# Shaping a minibinder against a DUF2845 protein

The target is a DUF2845 domain-containing protein from Pseudomonadaceae.

Target sequence: MSPRPLLLLLLLATGTSQAASLRCGSALVSTGSTTHEVRGKCGDPLSVTPLGERQVTDGYGYRQVEFVEEWAYGPWNGMLYFLTFRGGRLDQVDSKRAN

The binder is a helical miniprotein of 94 residues.

Starting sequence: SIIRSLVLQALRIVNNPSSSISQVLGHKYVLQYHIKKALDSASDSDKKSIKEQLKIVKILIKIVKEVKKDGPSDNSEEWKKAVKKKLKKIKKKA

Here is the predicted structure of the unmutated complex.
Amino acid sequence: MSPRPLLLLLLLATGTSQAASLRCGSALVSTGSTTHEVRGKCGDPLSVTPLGERQVTDGYGYRQVEFVEEWAYGPWNGMLYFLTFRGGRLDQVDSKRAN
Amino acid sequence: SIIRSLVLQALRIVNNPSSSISQVLGHKYVLQYHIKKALDSASDSDKKSIKEQLKIVKILIKIVKEVKKDGPSDNSEEWKKAVKKKLKKIKKKA
Repeated sequence: MSPRPLLLLLLLATGTSQAASLRCGSALVSTGSTTHEVRGKCGDPLSVTPLGERQVTDGYGYRQVEFVEEWAYGPWNGMLYFLTFRGGRLDQVDSKRAN
Repeated sequence: SIIRSLVLQALRIVNNPSSSISQVLGHKYVLQYHIKKALDSASDSDKKSIKEQLKIVKILIKIVKEVKKDGPSDNSEEWKKAVKKKLKKIKKKA
């Protein structure tokens, strides 16, 4: 059994875990983008919904409060886009058909 | 709750002289998304609360559609007055 097919399968598996992104016209925003960057590239959202607070430990061991909020965009071509920001940085993009 | 927060945000947009009809309708789509998501994951007791919130959302959508159809296109003051009148009527029925 050749090891080359196994290496190809491993490469495919590593390619399935990708950061979230959203295209706003010609601009692209992705995981890690700040709220400022997203507003500059995509404009003002339809809505901003606070989802709560979370306590996280930062890289220096200090306890920080991380606000979670959801921004909505669209409908673009019948689709709504929901952006989850954690600590002011884009974490997740969900899309759903507008009814 | 998320749905209550979105309903309150929509009411603030209705009362803001600078708000647009597209902002109000955009909130309708966002509310519909969250209601469907909440119903898909709800327990039986939570479903009752979500259905009560859905009743409020349907009333808001009806008000927006009626005011948009017959309301002034560029006078947000008259649009807000029409929405407030319909909201008072709904509160009396509740």

The target's site is mostly β-strand, comprising Leu46 to Thr49, Leu51, Glu70, Ala72, Pro75, Leu80, Phe82 and Lys96, with Asp44, Pro45, Ala98 and Asn99 in loops. All structures and outcomes here are computed predictions, untested by experiment.

Every swap is in the binder. Each mutant is built from and compared with the reference, the best design so far.

## 1. Positions 6 and 30

Problem: What do the larger side chains of p.Leu6Tyr/p.Val30Leu do?

Solution: Predicted affinity falls. In the reference, Leu6 on helix 1 rests against target Thr49, and Val30 on helix 2 against target Phe82. The mutant has no reliable pose, so crowding at either spot is only a possible explanation.

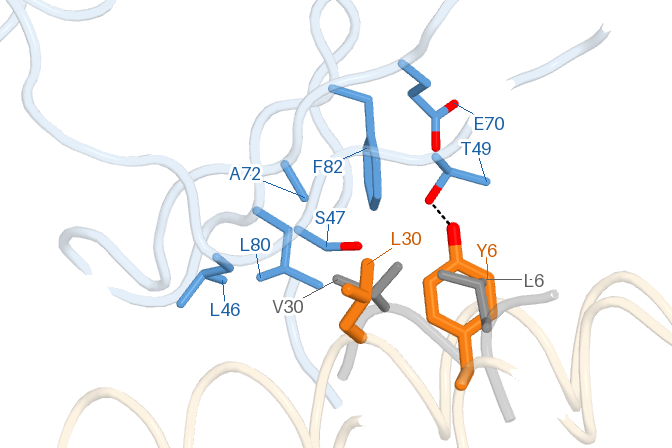
Swaps p.Leu6Tyr/p.Val30Leu near target Thr49 and Phe82, with old side chains gray, new ones orange and target residues blue. These views use one predicted model apiece and draw its polar contacts as dashes; the text follows the consensus of the predictions, so the two can differ.

## 2. Positions 2 and 6

Problem: How does helix 1 take the two aromatic rings of p.Ile2Phe/p.Leu6Phe?

Solution: The mutant underperforms in silico. Ile2 and Leu6 originally meet target Leu51 and Thr49. Phenylalanine is also hydrophobic, but its rigid ring may fit these strand residues less easily; the new placement is too uncertain to tell.

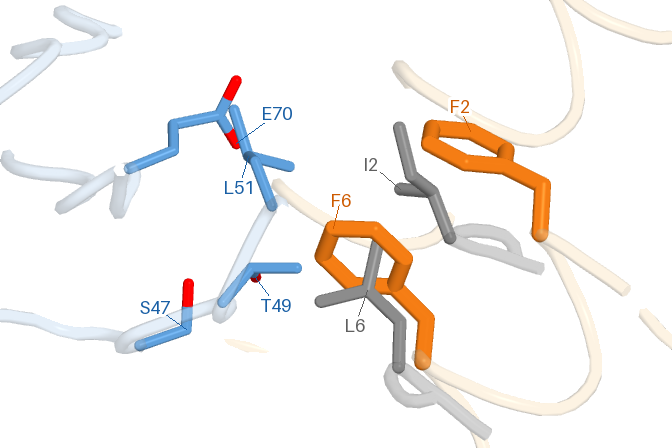
Swaps p.Ile2Phe/p.Leu6Phe beside target Thr49 and Leu51.

## 3. Positions 2 and 30

Problem: What follows from the conservative pair p.Ile2Leu/p.Val30Leu?

Solution: Predicted binding is weaker. The binder's residues facing target Leu51 and Phe82 stay hydrophobic but lose their β-branching, and no dependable pose emerges. Leu30 has now appeared in two weaker mutants, hinting that shape matters here.

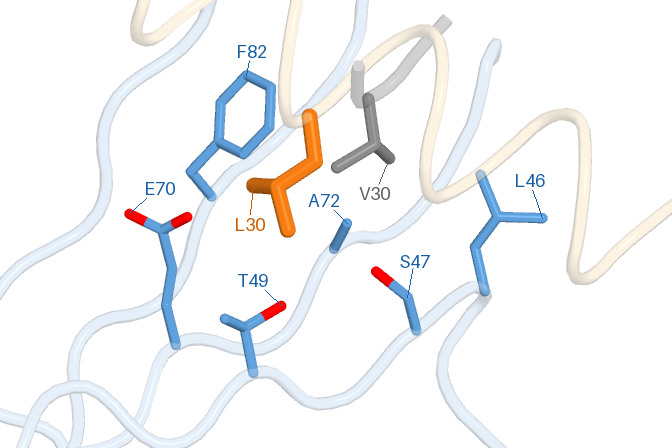
Swap p.Val30Leu with target Leu46, Ala72 and Phe82.

## 4. Positions 30 and 33

Problem: How does helix 2 respond to the charges of p.Val30Glu/p.Tyr33Lys?

Solution: It gives a design predicted to bind worse. Val30 and Tyr33 both cover target Phe82, and Tyr33 also lies against target Lys96. The mutant's pose is unresolved, but burying charges against an aromatic patch is plausibly costly, and Lys33 could repel Lys96.

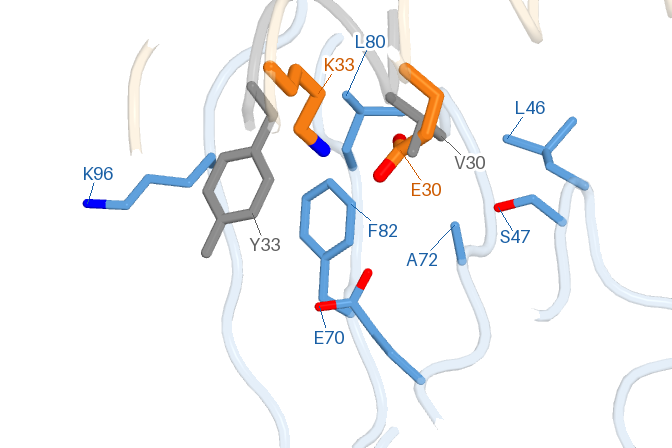
Swaps p.Val30Glu/p.Tyr33Lys, overlaid on the reference pose, near target Phe82 and Lys96.

## 5. Positions 33 and 34

Problem: What happens with the neighbouring acids of p.Tyr33Glu/p.His34Glu?

Solution: Predicted affinity drops, and the binder cannot be placed with confidence. Glu33 could in principle pair with target Lys96, but it removes the ring over target Phe82. His34 hydrogen-bonds to target Glu70, which a glutamate would probably repel.

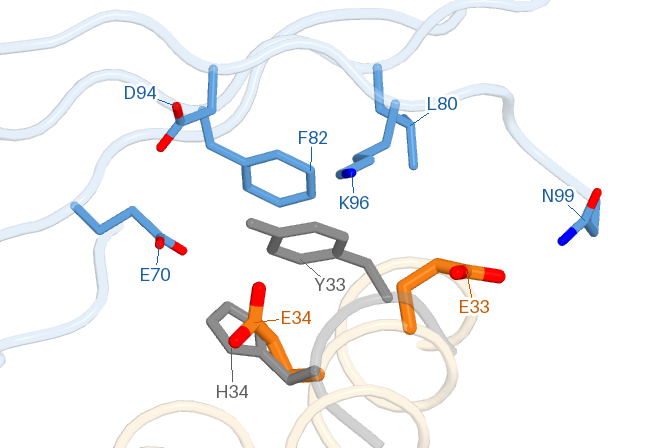
Swaps p.Tyr33Glu/p.His34Glu, overlaid on the reference pose, with target Glu70, Phe82 and Lys96.

## 6. Positions 2 and 6

Problem: What is the effect of p.Ile2Leu/p.Leu6His on helix 1?

Solution: Predicted binding is about the same. With no trustworthy pose, it is unclear whether the contacts with target Leu51 and Thr49 survive. Leu2 seems tolerable here, pointing tentatively to Leu30 as the problem in mutant 3.

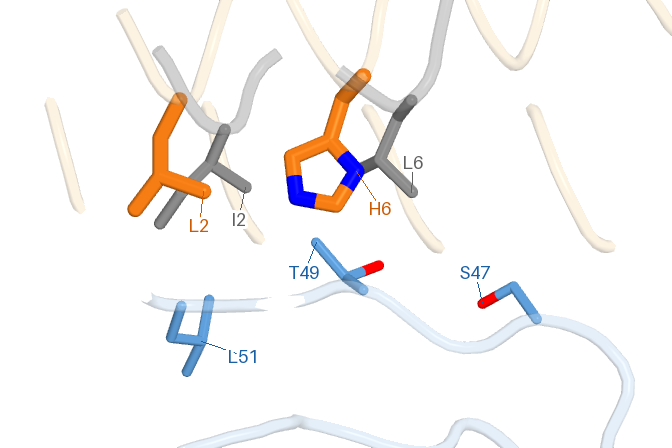
Swaps p.Ile2Leu/p.Leu6His near target Ser47, Thr49 and Leu51.

## 7. Positions 23 and 84

Problem: What comes of adding arginines to helices 2 and 4 with p.Gln23Arg/p.Lys84Arg?

Solution: Predicted affinity rises, and this mutant becomes the reference. Gln23 has no lasting contact, whereas Arg23 hydrogen-bonds to the backbone of target Asp44 and Pro45. Its long reach and multiple donors suit exposed loop carbonyls. Position 84 has no steady contact before or after, making Arg23 the likelier contributor. Meanwhile, binder Gln9 gains packing against target Ser47, and binder Leu6 leaves target Thr49.

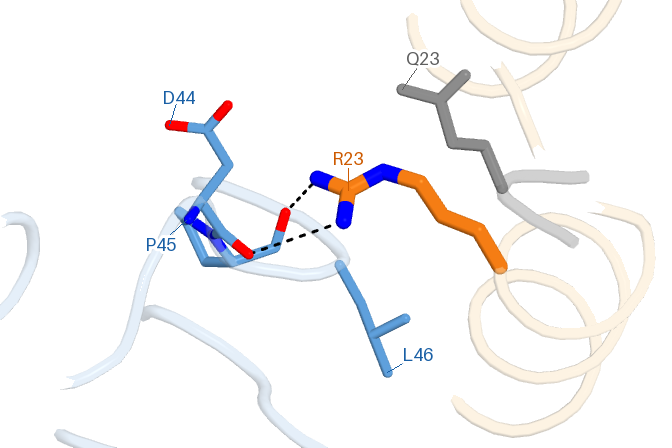
Swap p.Gln23Arg beside target Asp44, Pro45 and Leu46.

## 8. Positions 27 and 33

Problem: How does helix 2 fare with the smaller side chains of p.His27Val/p.Tyr33Val?

Solution: Predicted binding is much stronger, and both swaps enter the reference. His27 hydrogen-bonds to the backbone of target Leu46; Val27 packs against that leucine instead. Binder Ile13 and Arg23 join it, although binder Ile2 loses target Leu51. Val33 keeps the tyrosine's contacts with target Phe82 and Lys96. Nonpolar cover around Leu46 may explain the gain, but neither swap is tested alone.

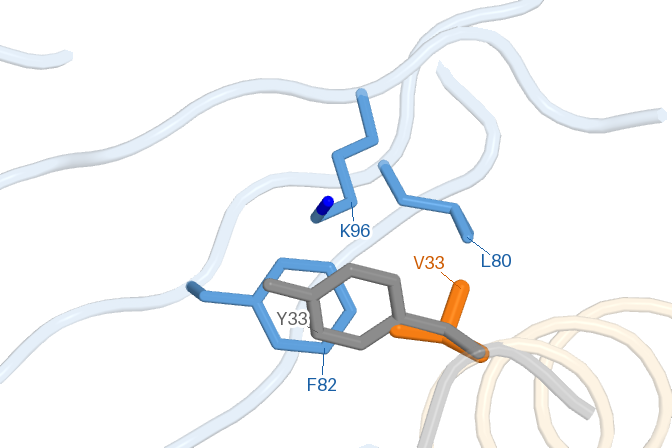
Swap p.Tyr33Val with target Leu80, Phe82 and Lys96.

## 9. Positions 33 and 65

Problem: What does p.Val33Phe/p.Lys65Glu, a ring plus a charge reversal, change?

Solution: Predicted affinity holds roughly level, so the reference stays. Phe33 meets target Phe82 and Lys96 just as valine does, and position 65, on helix 3, has no steady contact in either form. Both swaps may be neutral, or they may cancel.

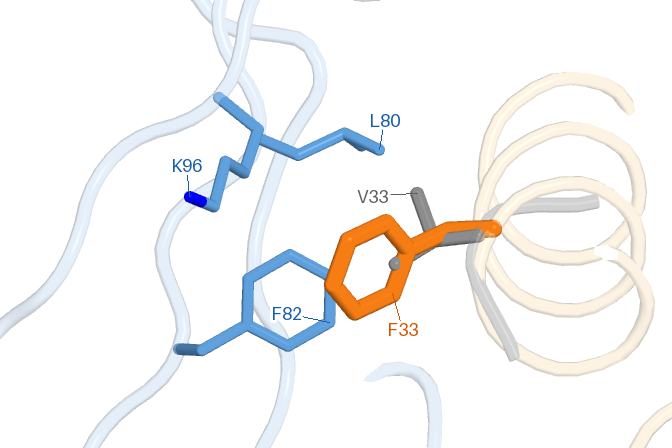
Swap p.Val33Phe facing target Phe82 and Lys96.

## 10. Positions 23 and 34

Problem: How does p.Arg23Gln/p.His34Trp compare with the reference?

Solution: It underperforms in silico. Trp34 keeps the hydrogen bond to target Glu70 and adds packing against it and target Thr49 and Leu51. However, Gln23 drops the loop hydrogen bonds and only grazes target Leu46. Binder Tyr29 also loses target Pro75, and binder Val30 loses Leu46. These losses appear to outweigh whatever the larger ring offers.

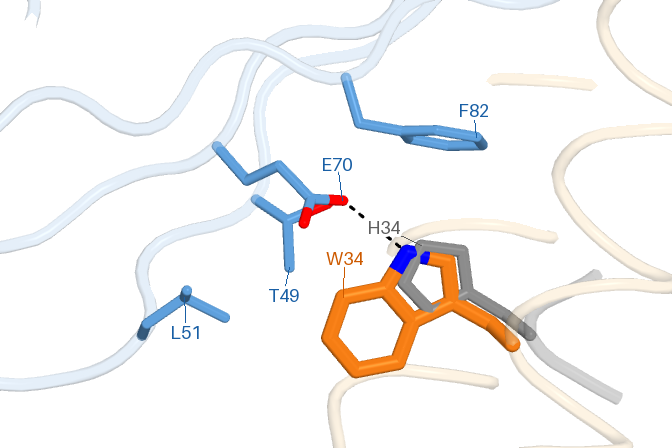
Swap p.His34Trp among target Thr49, Leu51 and Glu70.

## 11. Positions 9 and 30

Problem: What results from p.Gln9Ile/p.Val30Ala?

Solution: Predicted affinity falls sharply, and no credible pose remains. Gln9 on helix 1 packs against target Ser47 and hydrogen-bonds to the backbone of target Val48, a bond isoleucine's side chain cannot make. Val30 by now nestles among target Leu46, Ala72 and Phe82, where alanine might leave a gap. Either loss could be responsible.

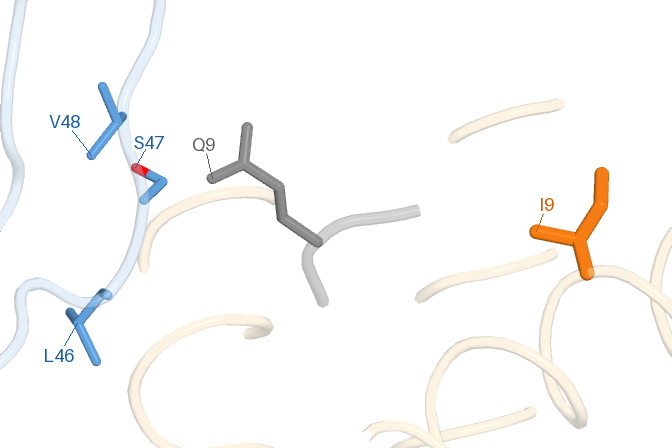
Swap p.Gln9Ile, overlaid on the reference pose, beside target Ser47 and Val48.

## 12. Positions 13 and 22

Problem: What do the polar substitutions p.Ile13Thr/p.Ser22Lys bring?

Solution: Predicted binding is essentially unchanged. Thr13 on helix 1 gives up isoleucine's contact with target Leu46. On helix 2, Ser22 merely brushes target Pro75, and Lys22 brushes it and target Trp76. The Ile13 contact seems dispensable, unless the lysine compensates.

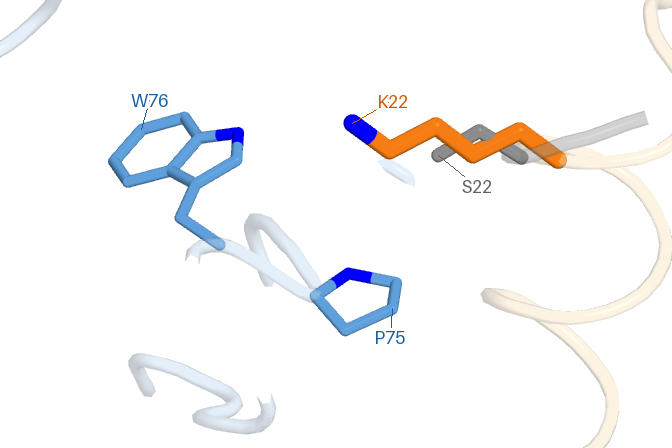
Swap p.Ser22Lys near target Pro75 and Trp76.

## 13. Positions 23 and 34

Problem: Where does p.Arg23Pro/p.His34Glu leave the design?

Solution: It is predicted to bind far worse and has no reliable placement. Proline cannot reproduce the hydrogen bonds from Arg23 to target Asp44 and Pro45, and may disturb helix 2. Glu34 again replaces the partner of target Glu70 with a like charge. Both could contribute.

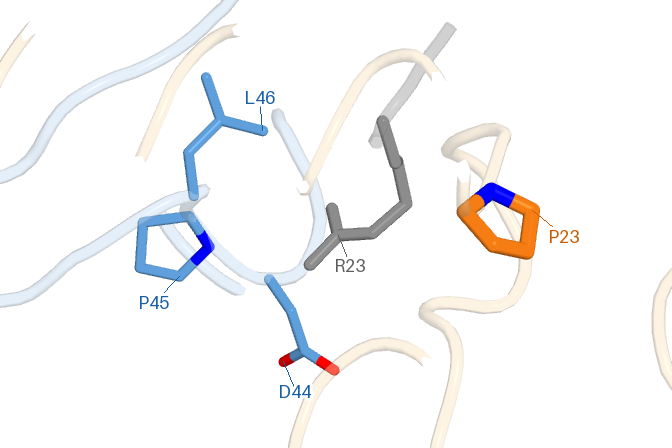
Swap p.Arg23Pro, overlaid on the reference pose, with target Asp44, Pro45 and Leu46.

## 14. Positions 33 and 35

Problem: What is the outcome of p.Val33Phe/p.Ile35Leu on helix 2?

Solution: The mutant outperforms the reference in silico and replaces it. Phe33 retains target Phe82 and Lys96, while position 35 has no steady contact either way. Binder Val27 loosens from target Leu46, and binder Tyr29 from target Pro75, so the contacts do not explain the gain. Since Phe33 brings no net benefit in mutant 9, leucine's greater helix propensity may help, or Glu65 may have masked the ring's value.

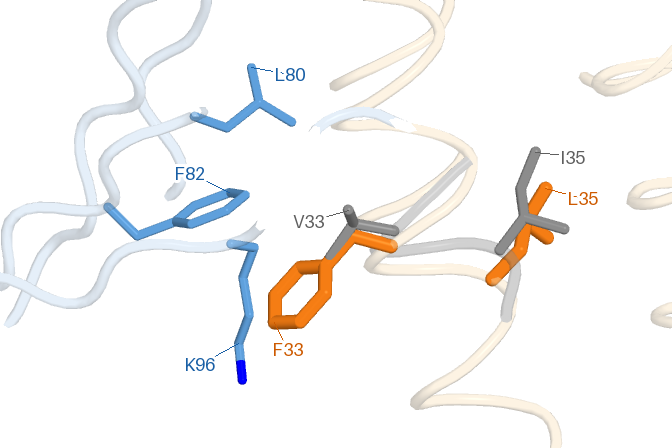
Swaps p.Val33Phe/p.Ile35Leu with target Leu80, Phe82 and Lys96.

## 15. Positions 27 and 30

Problem: What does lengthening two valines through p.Val27Leu/p.Val30Met do?

Solution: Predicted binding is much weaker. Val27 only skims target Leu46, while Val30 sits against target Leu46, Ala72 and Phe82. Longer side chains might push helix 2 off this patch, though the mutant's pose is too uncertain to show it.

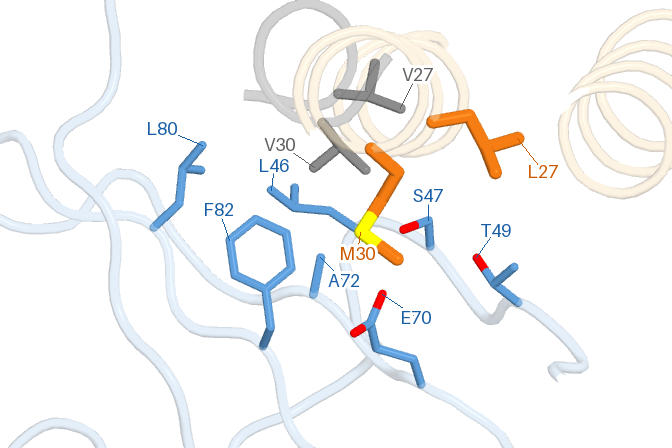
Swaps p.Val27Leu/p.Val30Met near target Leu46, Ala72 and Phe82.

## 16. Positions 30 and 33

Problem: What if the aromatic ring moves one helical turn, as in p.Val30Tyr/p.Phe33Met?

Solution: Predicted affinity drops steeply, with no convincing pose. Tyrosine may be too bulky for the space Val30 fills, and methionine replaces the ring against target Phe82 and Lys96. Because position 33 accepts both valine and phenylalanine, Tyr30 is the stronger suspect.

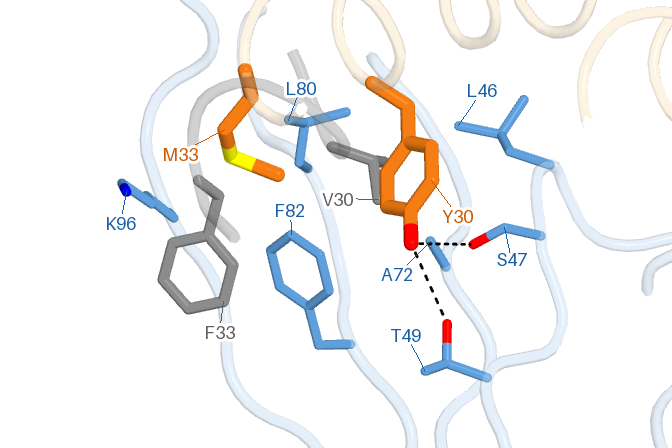
Swaps p.Val30Tyr/p.Phe33Met with target Leu46, Ala72, Phe82 and Lys96.

## 17. Positions 13 and 26

Problem: How does the binder respond to p.Ile13Asn/p.Gly26Thr?

Solution: It underperforms badly in silico, and its placement becomes uncertain. Asn13 removes a nonpolar partner of target Leu46, though mutant 12 tolerates losing that contact. Gly26 on helix 2 lightly touches target Leu46, Pro75 and Leu80, so a branched side chain there may block close approach.

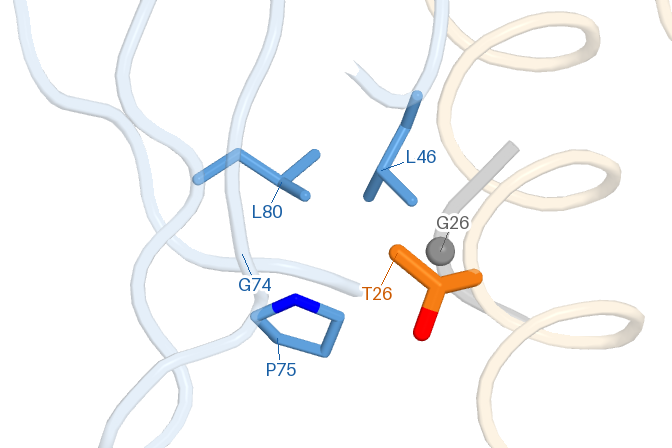
Swap p.Gly26Thr among target Leu46, Pro75 and Leu80.

## 18. Positions 23 and 34

Problem: What do the two glutamines of p.Arg23Gln/p.His34Gln do?

Solution: The mutant is predicted to bind far worse. Gln34 preserves the hydrogen bond to target Glu70, but Gln23 loses those to the target loop and scarcely reaches target Leu46. Binder Val30 slips off target Phe82, even as binder Val27 and Tyr29 regain target Leu46 and Pro75. As in mutant 10, losing Arg23 is the likeliest cause.

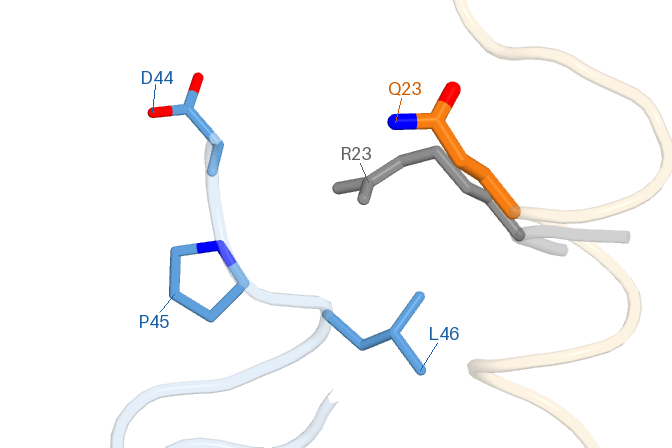
Swap p.Arg23Gln near target Asp44, Pro45 and Leu46.

## What the target wants from a binder

The best design is mutant 14, carrying p.Gln23Arg/p.His27Val/p.Tyr33Phe/p.Ile35Leu/p.Lys84Arg. It is predicted to bind far better than the start, through a confidently modelled interface.

Final sequence: SIIRSLVLQALRIVNNPSSSISRVLGVKYVLQFHLKKALDSASDSDKKSIKEQLKIVKILIKIVKEVKKDGPSDNSEEWKKAVRKKLKKIKKKA

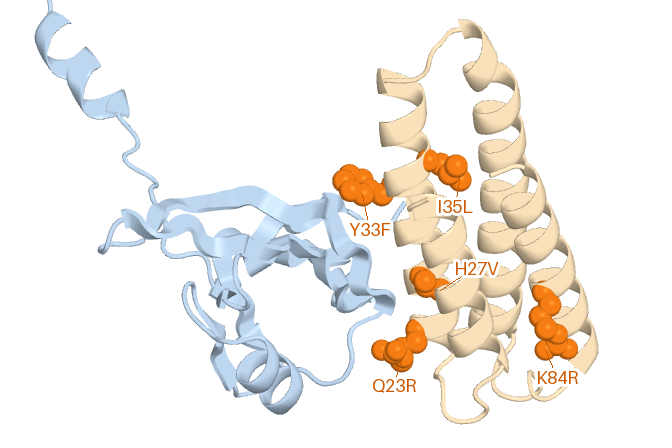
The final complex, with the target pale blue, the binder pale orange and side chains that differ from the start as orange spheres.

The predictions favor a close-fitting hydrophobic centre on helix 2. Binder Val30 covers target Leu46, Ala72 and Phe82, and every mutant replacing it fares worse, although always with a second swap. Position 33 suits a nonpolar side chain against target Phe82 and Lys96, while binder Tyr29 covers target Leu80, Ala98 and Asn99. Small residues, Gly26 and Val27, appear preferable nearby. On helix 1, Ile2 and Ile13 add seemingly more replaceable packing against target Thr49 and Leu46.

Around this centre, the predictions favor hydrogen-bond donors: binder Arg23 for the backbone of target Asp44 and Pro45, binder Gln9 for that of target Val48, and binder His34 for target Glu70. They argue against giving up Arg23, resizing Val30, adding bulk at position 26, placing charges over target Phe82 or facing target Glu70 with another acid.